# Reshaping an antibody against a bacterial DUF433 protein

The surface covered by this antibody Fv is a patchwork of short helices and loops on a bacterial DUF433 domain-containing protein. It offers charged side chains to pair with, tyrosine and proline rings to lean against, and exposed backbone for hydrogen bonds. All structures and binding effects here come from computer models, not measurements.

Target: MGFQRISADPGRMGGLPTIRDTRVTVTAVLGQLAAGQTPQDIVRDYPYLELDDIYAALAFASATLAEREMPFVAA

Starting Fv: VH: EVQLQQSGPGLVKPSQTLSLTCAISGDSAGASLVLQNWIRQSPSRGLEWLGRTLYKDGWQNDYAVSVKSRITINPDTSKNQFSLQLNSVTPEDTAVYYCARIVIPPGDDHGIQEMVVWGQGTMVTVSS VL: QAVVTQPASVSGSPGQSITISCTGTSSILRYYNHISWYQQHPGKAPKLIIYETSARPSGISYRFSGSKSGNTASLTISGLQAEDEANYYCSSGPGSGSFGGGTKVTVL

Here is the predicted structure of the unmutated complex.
């Protein structure tokens, strides 16, 4: 599964996942959405972003959460 | 080195159209990913963003909800300007109007900084 | 849309430090770093003094610093001088941003 709009670089934002090579982290996008901002609101404040960047952040988070579920261990 | 020169009438009658222009020197009005904004200021309301035009795979405009039905912002690359038209004005539109040009670098700050340049402002009074 | 609030006024004596707050009406500023501060003297256009929460454009005195803690951004002016007497506005985004109501700084 490729996330062409998401990257991580140790020299940028402490290695956190960001939108492409920008300083906008996936966490910042998710936090703004959770605080009631629309994808359009976010893109409005960052002219170098596109709506697909916001949806890519969501897709990346969804995939990451699915991978982080603990294996179910039978008793 | 980038400078903005505003022009337009300072008095407009109610129900008419307020028209202002912002001439750019030192860079192109057609530059990509540059925010070309109109902002107004009144004693009772402070600074109020009205809208902007942006070149990003074509010209894209975004307007404040409060004026969205009455506002048009137009770039004019041949004259290196961008303009504001605000239709159907009322005395509540009386304000100092500013144009502002904003460049926001997207990546790491390798000596590239955010640049904001403001025009000098135009006092516009809406009165009979 | 990120709505922000500021105190109406702050005062200090020459040489002191003062801080102006800019608080989101929701929790939005916790996750948002595109916060700018503008200085405006009477009769003049606003001037950018801080961008990206804490960055200073060239030509802006080190006496001006920006920070953010939780949902509140702050502008601090150290070594307060008479010329710092002005209105200060925070903005939660340059392209469609909400400006705070402004804070008048008085130097006593």
């Amino acid at each position: 599964m490729g996330f062409q709009r998401i990257s991580a670089d140790p020299g940028r934002m402490g290695g956190l996942p960001t939108i492409r090579d920008t300083r906008v982290t996936v966490t910042a996008v998710l936090g703004q959405l959770a605080a009631g901002q629309t994808p359009q609101d976010i893109v409005r404040d960052y002219p170098y972003l596109e709506l697909d960047d916001i949806y890519a952040a969501l897709a990346f988070a969804s995939a990451t959460l699915a991978e982080r579920e603990m294996p179910f261990v039978a008793a | 080195e980038v400078q903005l020169q505003q022009s337009g009438p300072g008095l407009v009658k109610p129900s008419q159209t307020l028209s202002l222009t912002c001439a750019i020197s030192g860079d192109s009005a057609g530059a990509s990913l540059v925010l070309q904004n109109w902002i107004r200021q009144s004693p009772s309301r402070g600074l109020e963003w009205l809208g902007r035009t942006l070149y990003k795979d074509g010209w894209q405009n975004d307007y404040a909800v409060s004026v969205k039905s009455r506002i048009t912002i137009n770039p004019d690359t041949s004259k290196n300007q961008f303009s504001l038209q605000l239709n159907s004005v009322t005395p509540e539109d009386t304000a100092v109007y500013y144009c502002a040009r904003i460049v926001i670098p997207p990546g790491d700050d390798h000596g590239i900084q955010e640049m904001v340049v403001w025009g000098q402002g135009t006092m516009v009074t809406v009165s009979s | 849309q990120a709505v922000v609030t500021q105190p109406a006024s702050v005062s200090g004596s020459p040489g002191q430090s003062i801080t102006i707050s800019c608080t989101g009406t929701s929790s939005i500023l916790r996750y948002y770093n595109h916060i700018s501060w503008y200085q405006q003297h009477p009769g003049k256009a606003p001037k950018l003094i801080i961008y990206e929460t804490s960055a200073r454009p060239s030509g802006i005195s080190y006496r001006f610093s920006g920070s953010k803690s939780g949902n509140t951004a702050s502008l601090t002016i150290s070594g307060l001088q008479a010329e710092d007497e002005a209105n200060y506005y925070c903005s939660s985004g340059p392209g469609s941003g909400s400006f705070g109501g402004g804070t008048k700084v008085t130097v006593l």

Antibody residues carry a VH or VL label and are numbered sequentially along each chain; unlabelled residues belong to the target. Each step mutates the reference, the best design so far, and is compared with it.

## 1. VL Y32->R + VL H34->E

Problem: What happens when two rings in CDR-L1 give way to charged side chains?

Solution: The pair is predicted to boost binding and becomes the reference. VL Y32 simply rests against D45 and Y46. Arginine keeps those contacts and adds a salt bridge to D45 and a hydrogen bond to Q32. VL E34 still touches Y46, as the histidine does, but also hydrogen-bonds to it. Matching these polar groups probably helps, though the two contributions cannot be separated.

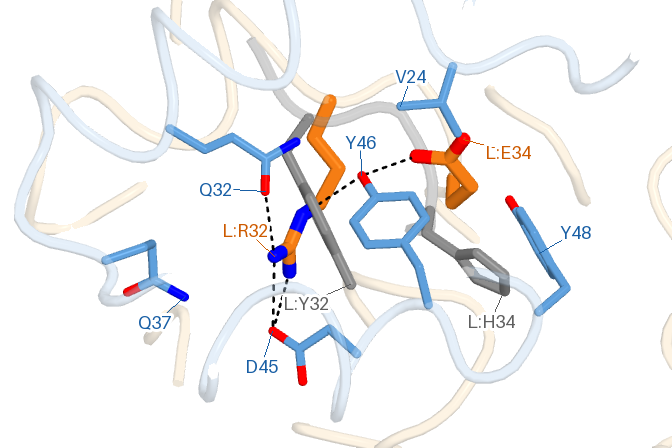
VL Y32->R + VL H34->E near Q32, D45 and Y46, with old side chains gray, new ones orange and target residues blue. Dashes in these pictures mark polar contacts in a single prediction; the text follows the consensus of the predictions, so the two can differ.

## 2. VH R52->W + VH P106->I + VL Y31->F

Problem: How do hydrophobic replacements fare in CDR-H2, CDR-H3 and CDR-L1?

Solution: Predicted binding improves, and all three join the reference. VH position 52 trades a hydrogen bond to the R44 backbone for tryptophan packing against P47, a natural partner for an aromatic ring. VH I106 reaches T22, where proline has no stable contact, and neighbouring VH G107 gains a backbone hydrogen bond with D21. VL F31 stays against G31, although this position loses a backbone hydrogen bond to Q32. The added packing may explain the gain, but no single mutation can claim it.

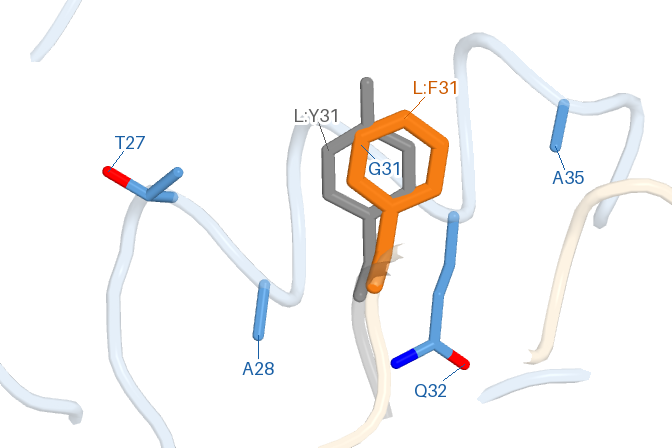
VL Y31->F beside A28, G31 and Q32.

## 3. VH L35->M + VH I112->V + VL F31->Y

Problem: What do conservative swaps in CDR-H1, CDR-H3 and CDR-L1 do?

Solution: Predicted binding holds about level, so the reference stays. VH M35 settles against P47, which leucine only grazes, and VL Y31 touches A35 as well as G31. The shorter VH V112 loses isoleucine's contact with R23. Small gains and losses may cancel.

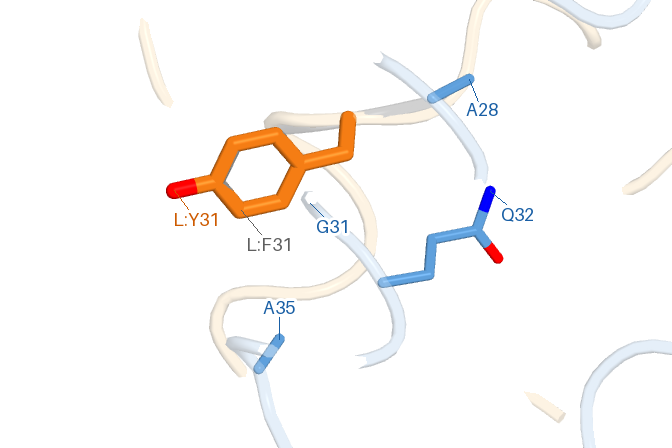
VL F31->Y with G31 and A35 nearby.

## 4. VL F31->M + VL N33->S + VL S96->L

Problem: What follows from two changes in CDR-L1 and a leucine in CDR-L3?

Solution: This trio is predicted to diminish binding and is set aside. VL M31 still meets G31, and VL position 33 remains marginal to M13. VL L96 loses serine's faint contacts with R44 and D45. Elsewhere, the salt bridge from VL E52 to R23 disappears. That loss may matter, as may removing a flat ring from the surface that glycine leaves exposed.

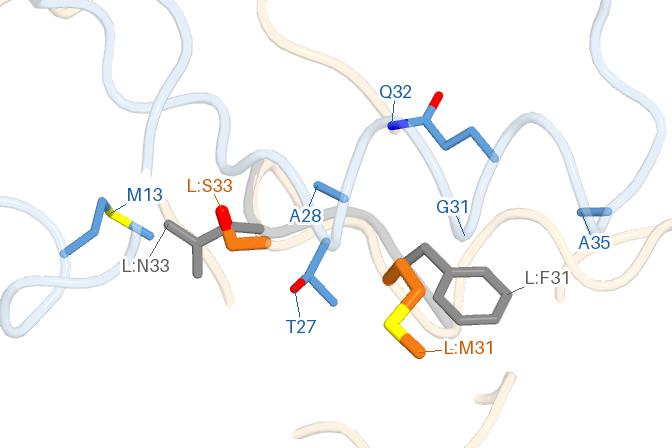
VL F31->M + VL N33->S, shown with M13, G31 and Q32.

## 5. VH W52->V + VH Q60->L

Problem: How does CDR-H2 respond to two aliphatic side chains?

Solution: Modelled binding weakens, and neither mutation is kept. VH V52 still touches P47, but valine offers much less surface than tryptophan. VH L60 loses glutamine's slight contact with the same proline. Nearby, VH K56 gives up its hydrogen bonds to the P47 and L49 backbone and sits near the like-charged R20, suggesting a less favorable fit for the loop.

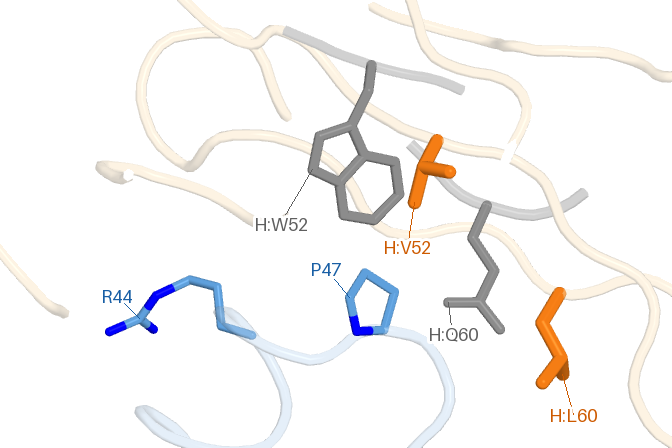
VH W52->V + VH Q60->L alongside R44 and P47.

## 6. VH K56->L + VL E52->H + VL S96->G

Problem: What if CDR-H2 and CDR-L2 each give up a charge, and CDR-L3 gains a glycine?

Solution: The combination is predicted to diminish binding sharply and is discarded. VH L56 lies against Y48 but lacks lysine's amino group for hydrogen bonding to the P47 and L49 backbone. VL H52 loses glutamate's salt bridge to R23, and VL G96 no longer brushes R44 or D45. Removing two polar anchors together is the likely cost.

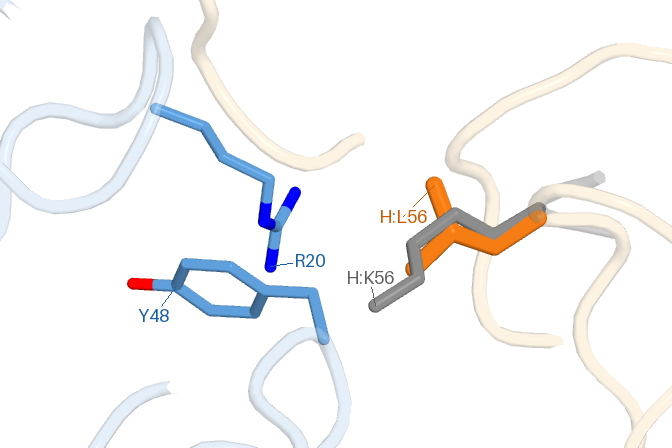
VH K56->L near R20 and Y48, with the old binder laid onto the new pose.

## 7. VH I106->D + VL E52->M + VL P94->L

Problem: How does an acid in CDR-H3 combine with hydrophobic changes in CDR-L2 and CDR-L3?

Solution: Predicted binding falls steeply, leaving the reference in place. VH D106 loses the packing against T22 and only skims D21, another acid. Neutral VL M52 cannot form the salt bridge to R23. VL L94 keeps proline's contact with Y48 and gains a backbone hydrogen bond with D45, but leaves Y46. As in steps 4 and 6, the decline accompanies loss of the VL E52 salt bridge, though other changes share any blame.

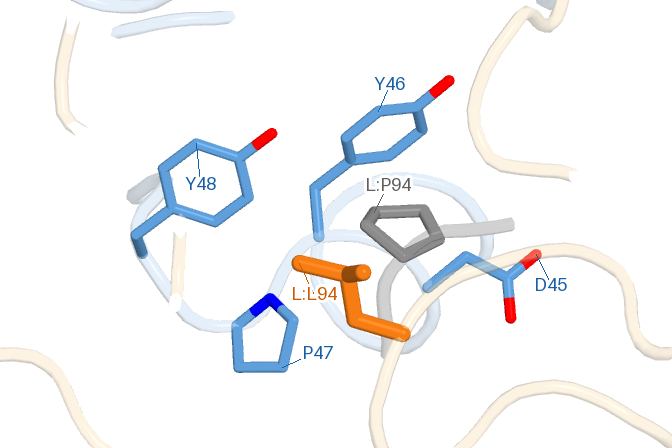
VL P94->L beside D45, Y46 and Y48.

## 8. VH I112->R + VL I28->Q

Problem: What happens when isoleucines in CDR-H3 and CDR-L1 turn polar?

Solution: The models show little change in binding, and the reference is retained. VH position 112 loses its contact with R23, and VL position 28 loses Q32 and Q37. VL S27 picks up contacts with those two glutamines, perhaps compensating. Neither isoleucine appears essential.

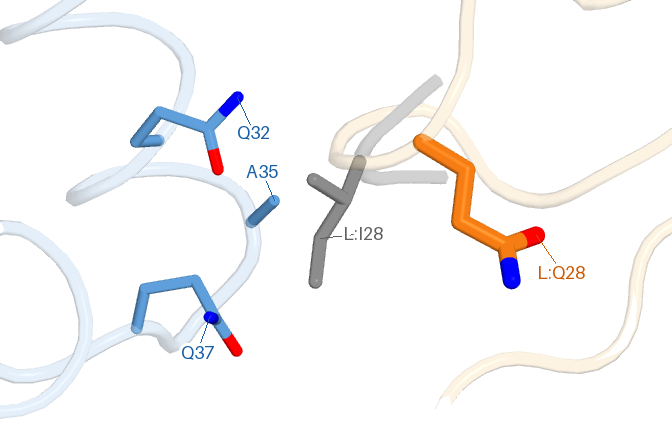
VL I28->Q near Q32, A35 and Q37.

## 9. VH L54->D + VL R32->K + VL E34->S

Problem: What comes of an acid in CDR-H2 together with two shorter side chains in CDR-L1?

Solution: A large drop in binding is predicted, though without a reliable pose, and the variant is dropped. In the reference, VH L54 lies against P47, VL R32 engages Q32 and D45, and VL E34 hydrogen-bonds to Y46. Aspartate is a poor chemical match for proline, and serine may be too short to reach Y46. These remain guesses because the new contacts cannot be read.

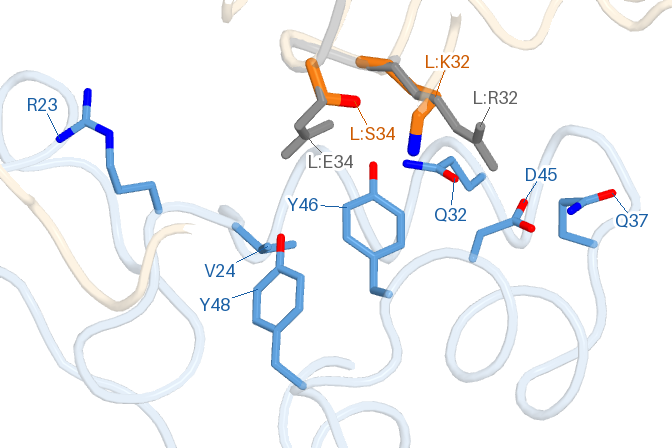
VL R32->K + VL E34->S near Q32, D45 and Y46, with the variant laid onto the earlier design's pose.

## 10. VH D108->Y + VL F31->L

Problem: What if CDR-H3 gains a ring while CDR-L1 gives one up?

Solution: The exchange is predicted to diminish binding greatly and is not adopted. VH Y108 keeps aspartate's contact with G11 and adds a backbone hydrogen bond to R23, while VL L31 still touches G31. VH I106 does lose T22, but the contacts hardly explain so large a fall. Like step 4, this variant lacks a ring at VL position 31.

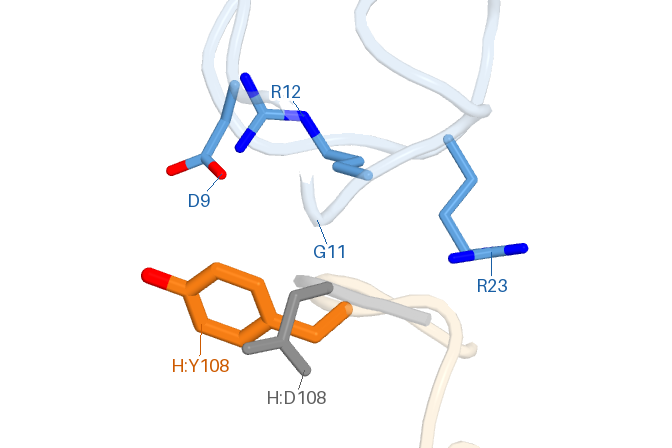
VH D108->Y among D9, G11, R12 and R23.

## 11. VH D109->E + VL E34->Q

Problem: What is the effect of lengthening one acid in CDR-H3 and neutralizing another in CDR-L1?

Solution: Computed binding declines, so the reference stands. VH E109 preserves aspartate's salt bridge to R23 and hydrogen bonds to the G11 and M13 backbone, but loses the close packing against G11 and R12. VL Q34 loses the hydrogen bond to Y46, perhaps because an amide is a weaker acceptor than a carboxylate. Either change could be responsible.

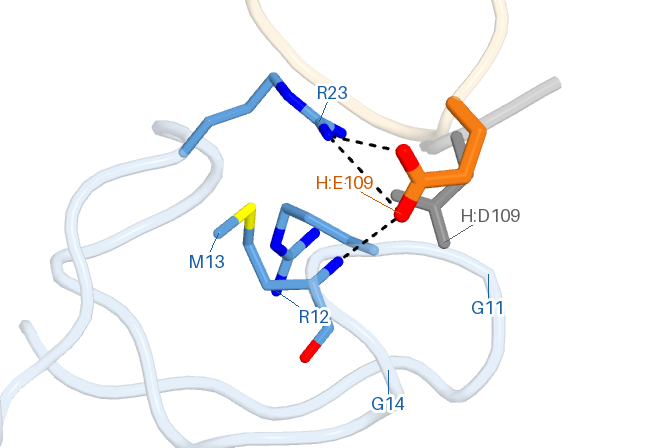
VH D109->E with G11, R12, M13 and R23.

## 12. VL R32->S + VL T53->D

Problem: How do a serine in CDR-L1 and an aspartate in CDR-L2 fare?

Solution: Binding is predicted to suffer badly, and both are left behind. Short, neutral VL S32 only brushes Q32 and Y46, giving up arginine's salt bridge to D45 and hydrogen bond to Q32. VL position 53 has no stable target contact before or after. The missing arginine is the likelier cause, although the added negative charge could contribute.

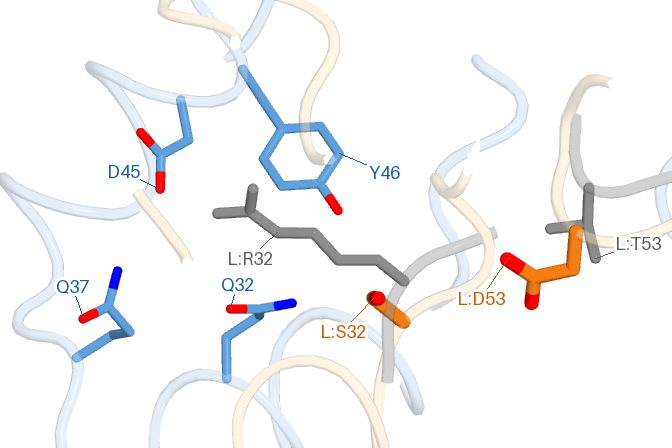
VL R32->S + VL T53->D, shown with Q32, D45 and Y46.

## 13. VH L33->I + VH D109->T

Problem: What do beta-branched residues do in CDR-H1 and CDR-H3?

Solution: They are predicted to diminish binding and are not carried forward. VH I33 makes firmer contact with Y48 than leucine does. VH T109, however, loses everything aspartate holds: G11, R12, M13 and the salt bridge to R23. The extra packing apparently cannot replace that network.

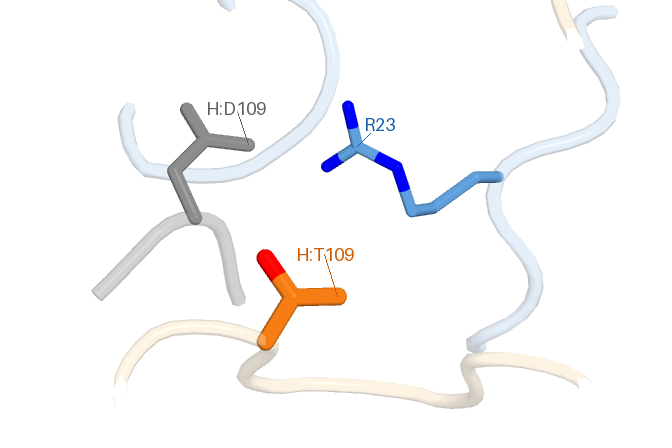
VH D109->T near R23, with the old binder laid onto the new pose.

## 14. VL F31->Y + VL R32->K

Problem: What happens when two CDR-L1 neighbours change within their chemical families?

Solution: Predicted binding is essentially unchanged, and the reference stays. VL Y31 again touches both G31 and A35. VL K32 keeps the salt bridge to D45 and hydrogen-bonds to Y46 instead of Q32. A ring followed by a long positive side chain seems sufficient here, which suggests lysine alone does not explain step 9.

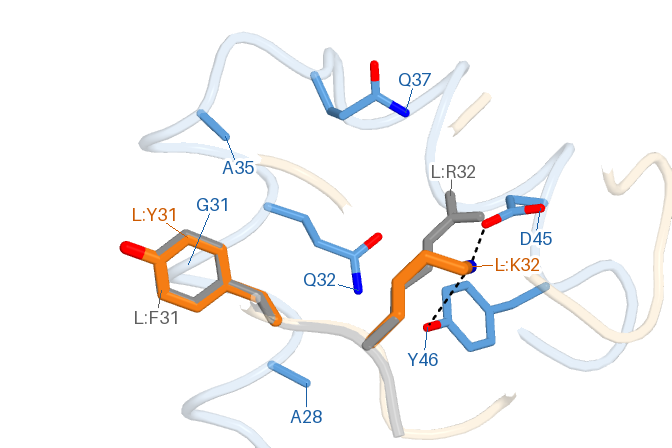
VL F31->Y + VL R32->K beside G31, A35, D45 and Y46.

## 15. VH D109->W + VH H110->N + VL R32->Y

Problem: What results from two changes in CDR-H3 and the original tyrosine in CDR-L1?

Solution: The set is predicted to diminish binding severely and is rejected. VH W109 holds none of aspartate's contacts, and VH N110 loses histidine's light touch on G11. VL Y32 meets Q32 and hydrogen-bonds to D45, but has no charge to pair with it. Losing salt bridges to both R23 and D45 plausibly explains much of the fall.

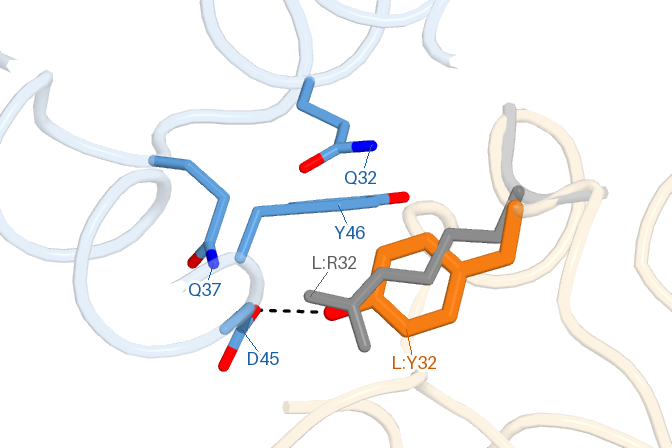
VL R32->Y near Q32, D45 and Y46.

## What this target wants

The best design comes from step 2 and carries VH R52->W + VH P106->I + VL Y31->F + VL Y32->R + VL H34->E. It is predicted to bind far better than the start, with a confidently modelled interface.

Final Fv: VH: EVQLQQSGPGLVKPSQTLSLTCAISGDSAGASLVLQNWIRQSPSRGLEWLGWTLYKDGWQNDYAVSVKSRITINPDTSKNQFSLQLNSVTPEDTAVYYCARIVIPIGDDHGIQEMVVWGQGTMVTVSS VL: QAVVTQPASVSGSPGQSITISCTGTSSILRFRNEISWYQQHPGKAPKLIIYETSARPSGISYRFSGSKSGNTASLTISGLQAEDEANYYCSSGPGSGSFGGGTKVTVL

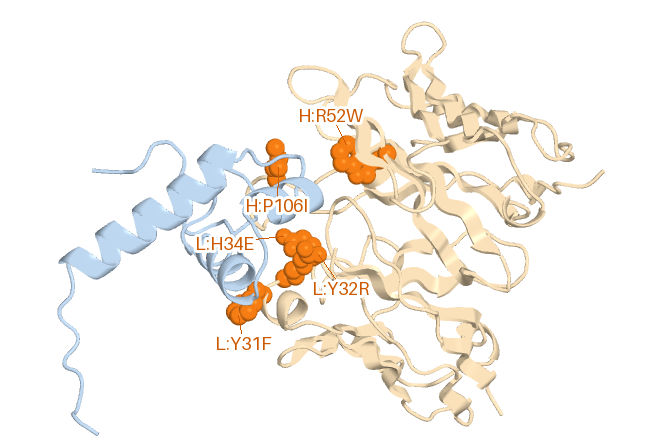
The final complex, with the target pale blue, the binder pale orange and side chains that differ from the start as orange spheres.

The predictions favor complementary charges: arginine or lysine at VL 32 for D45, and aspartate at VH 109 and glutamate at VL 52 for R23. VH D62 pairs with R44, though it is never varied. They also favor hydrogen bonds from VL E34 to Y46 and from VH K56 to the P47 and L49 backbone.

Around these anchors, the models prefer VH W52 and VH L54 against P47, VH I106 against T22, and phenylalanine or tyrosine at VL 31 over G31. VH 112 and VL 28 appear more forgiving.

Because every step combines mutations, these preferences are inferences. The predictions argue against neutralizing the charged anchors, placing acids at VH 54 or VH 106, and replacing the rings at VH 52 or VL 31 with aliphatic side chains.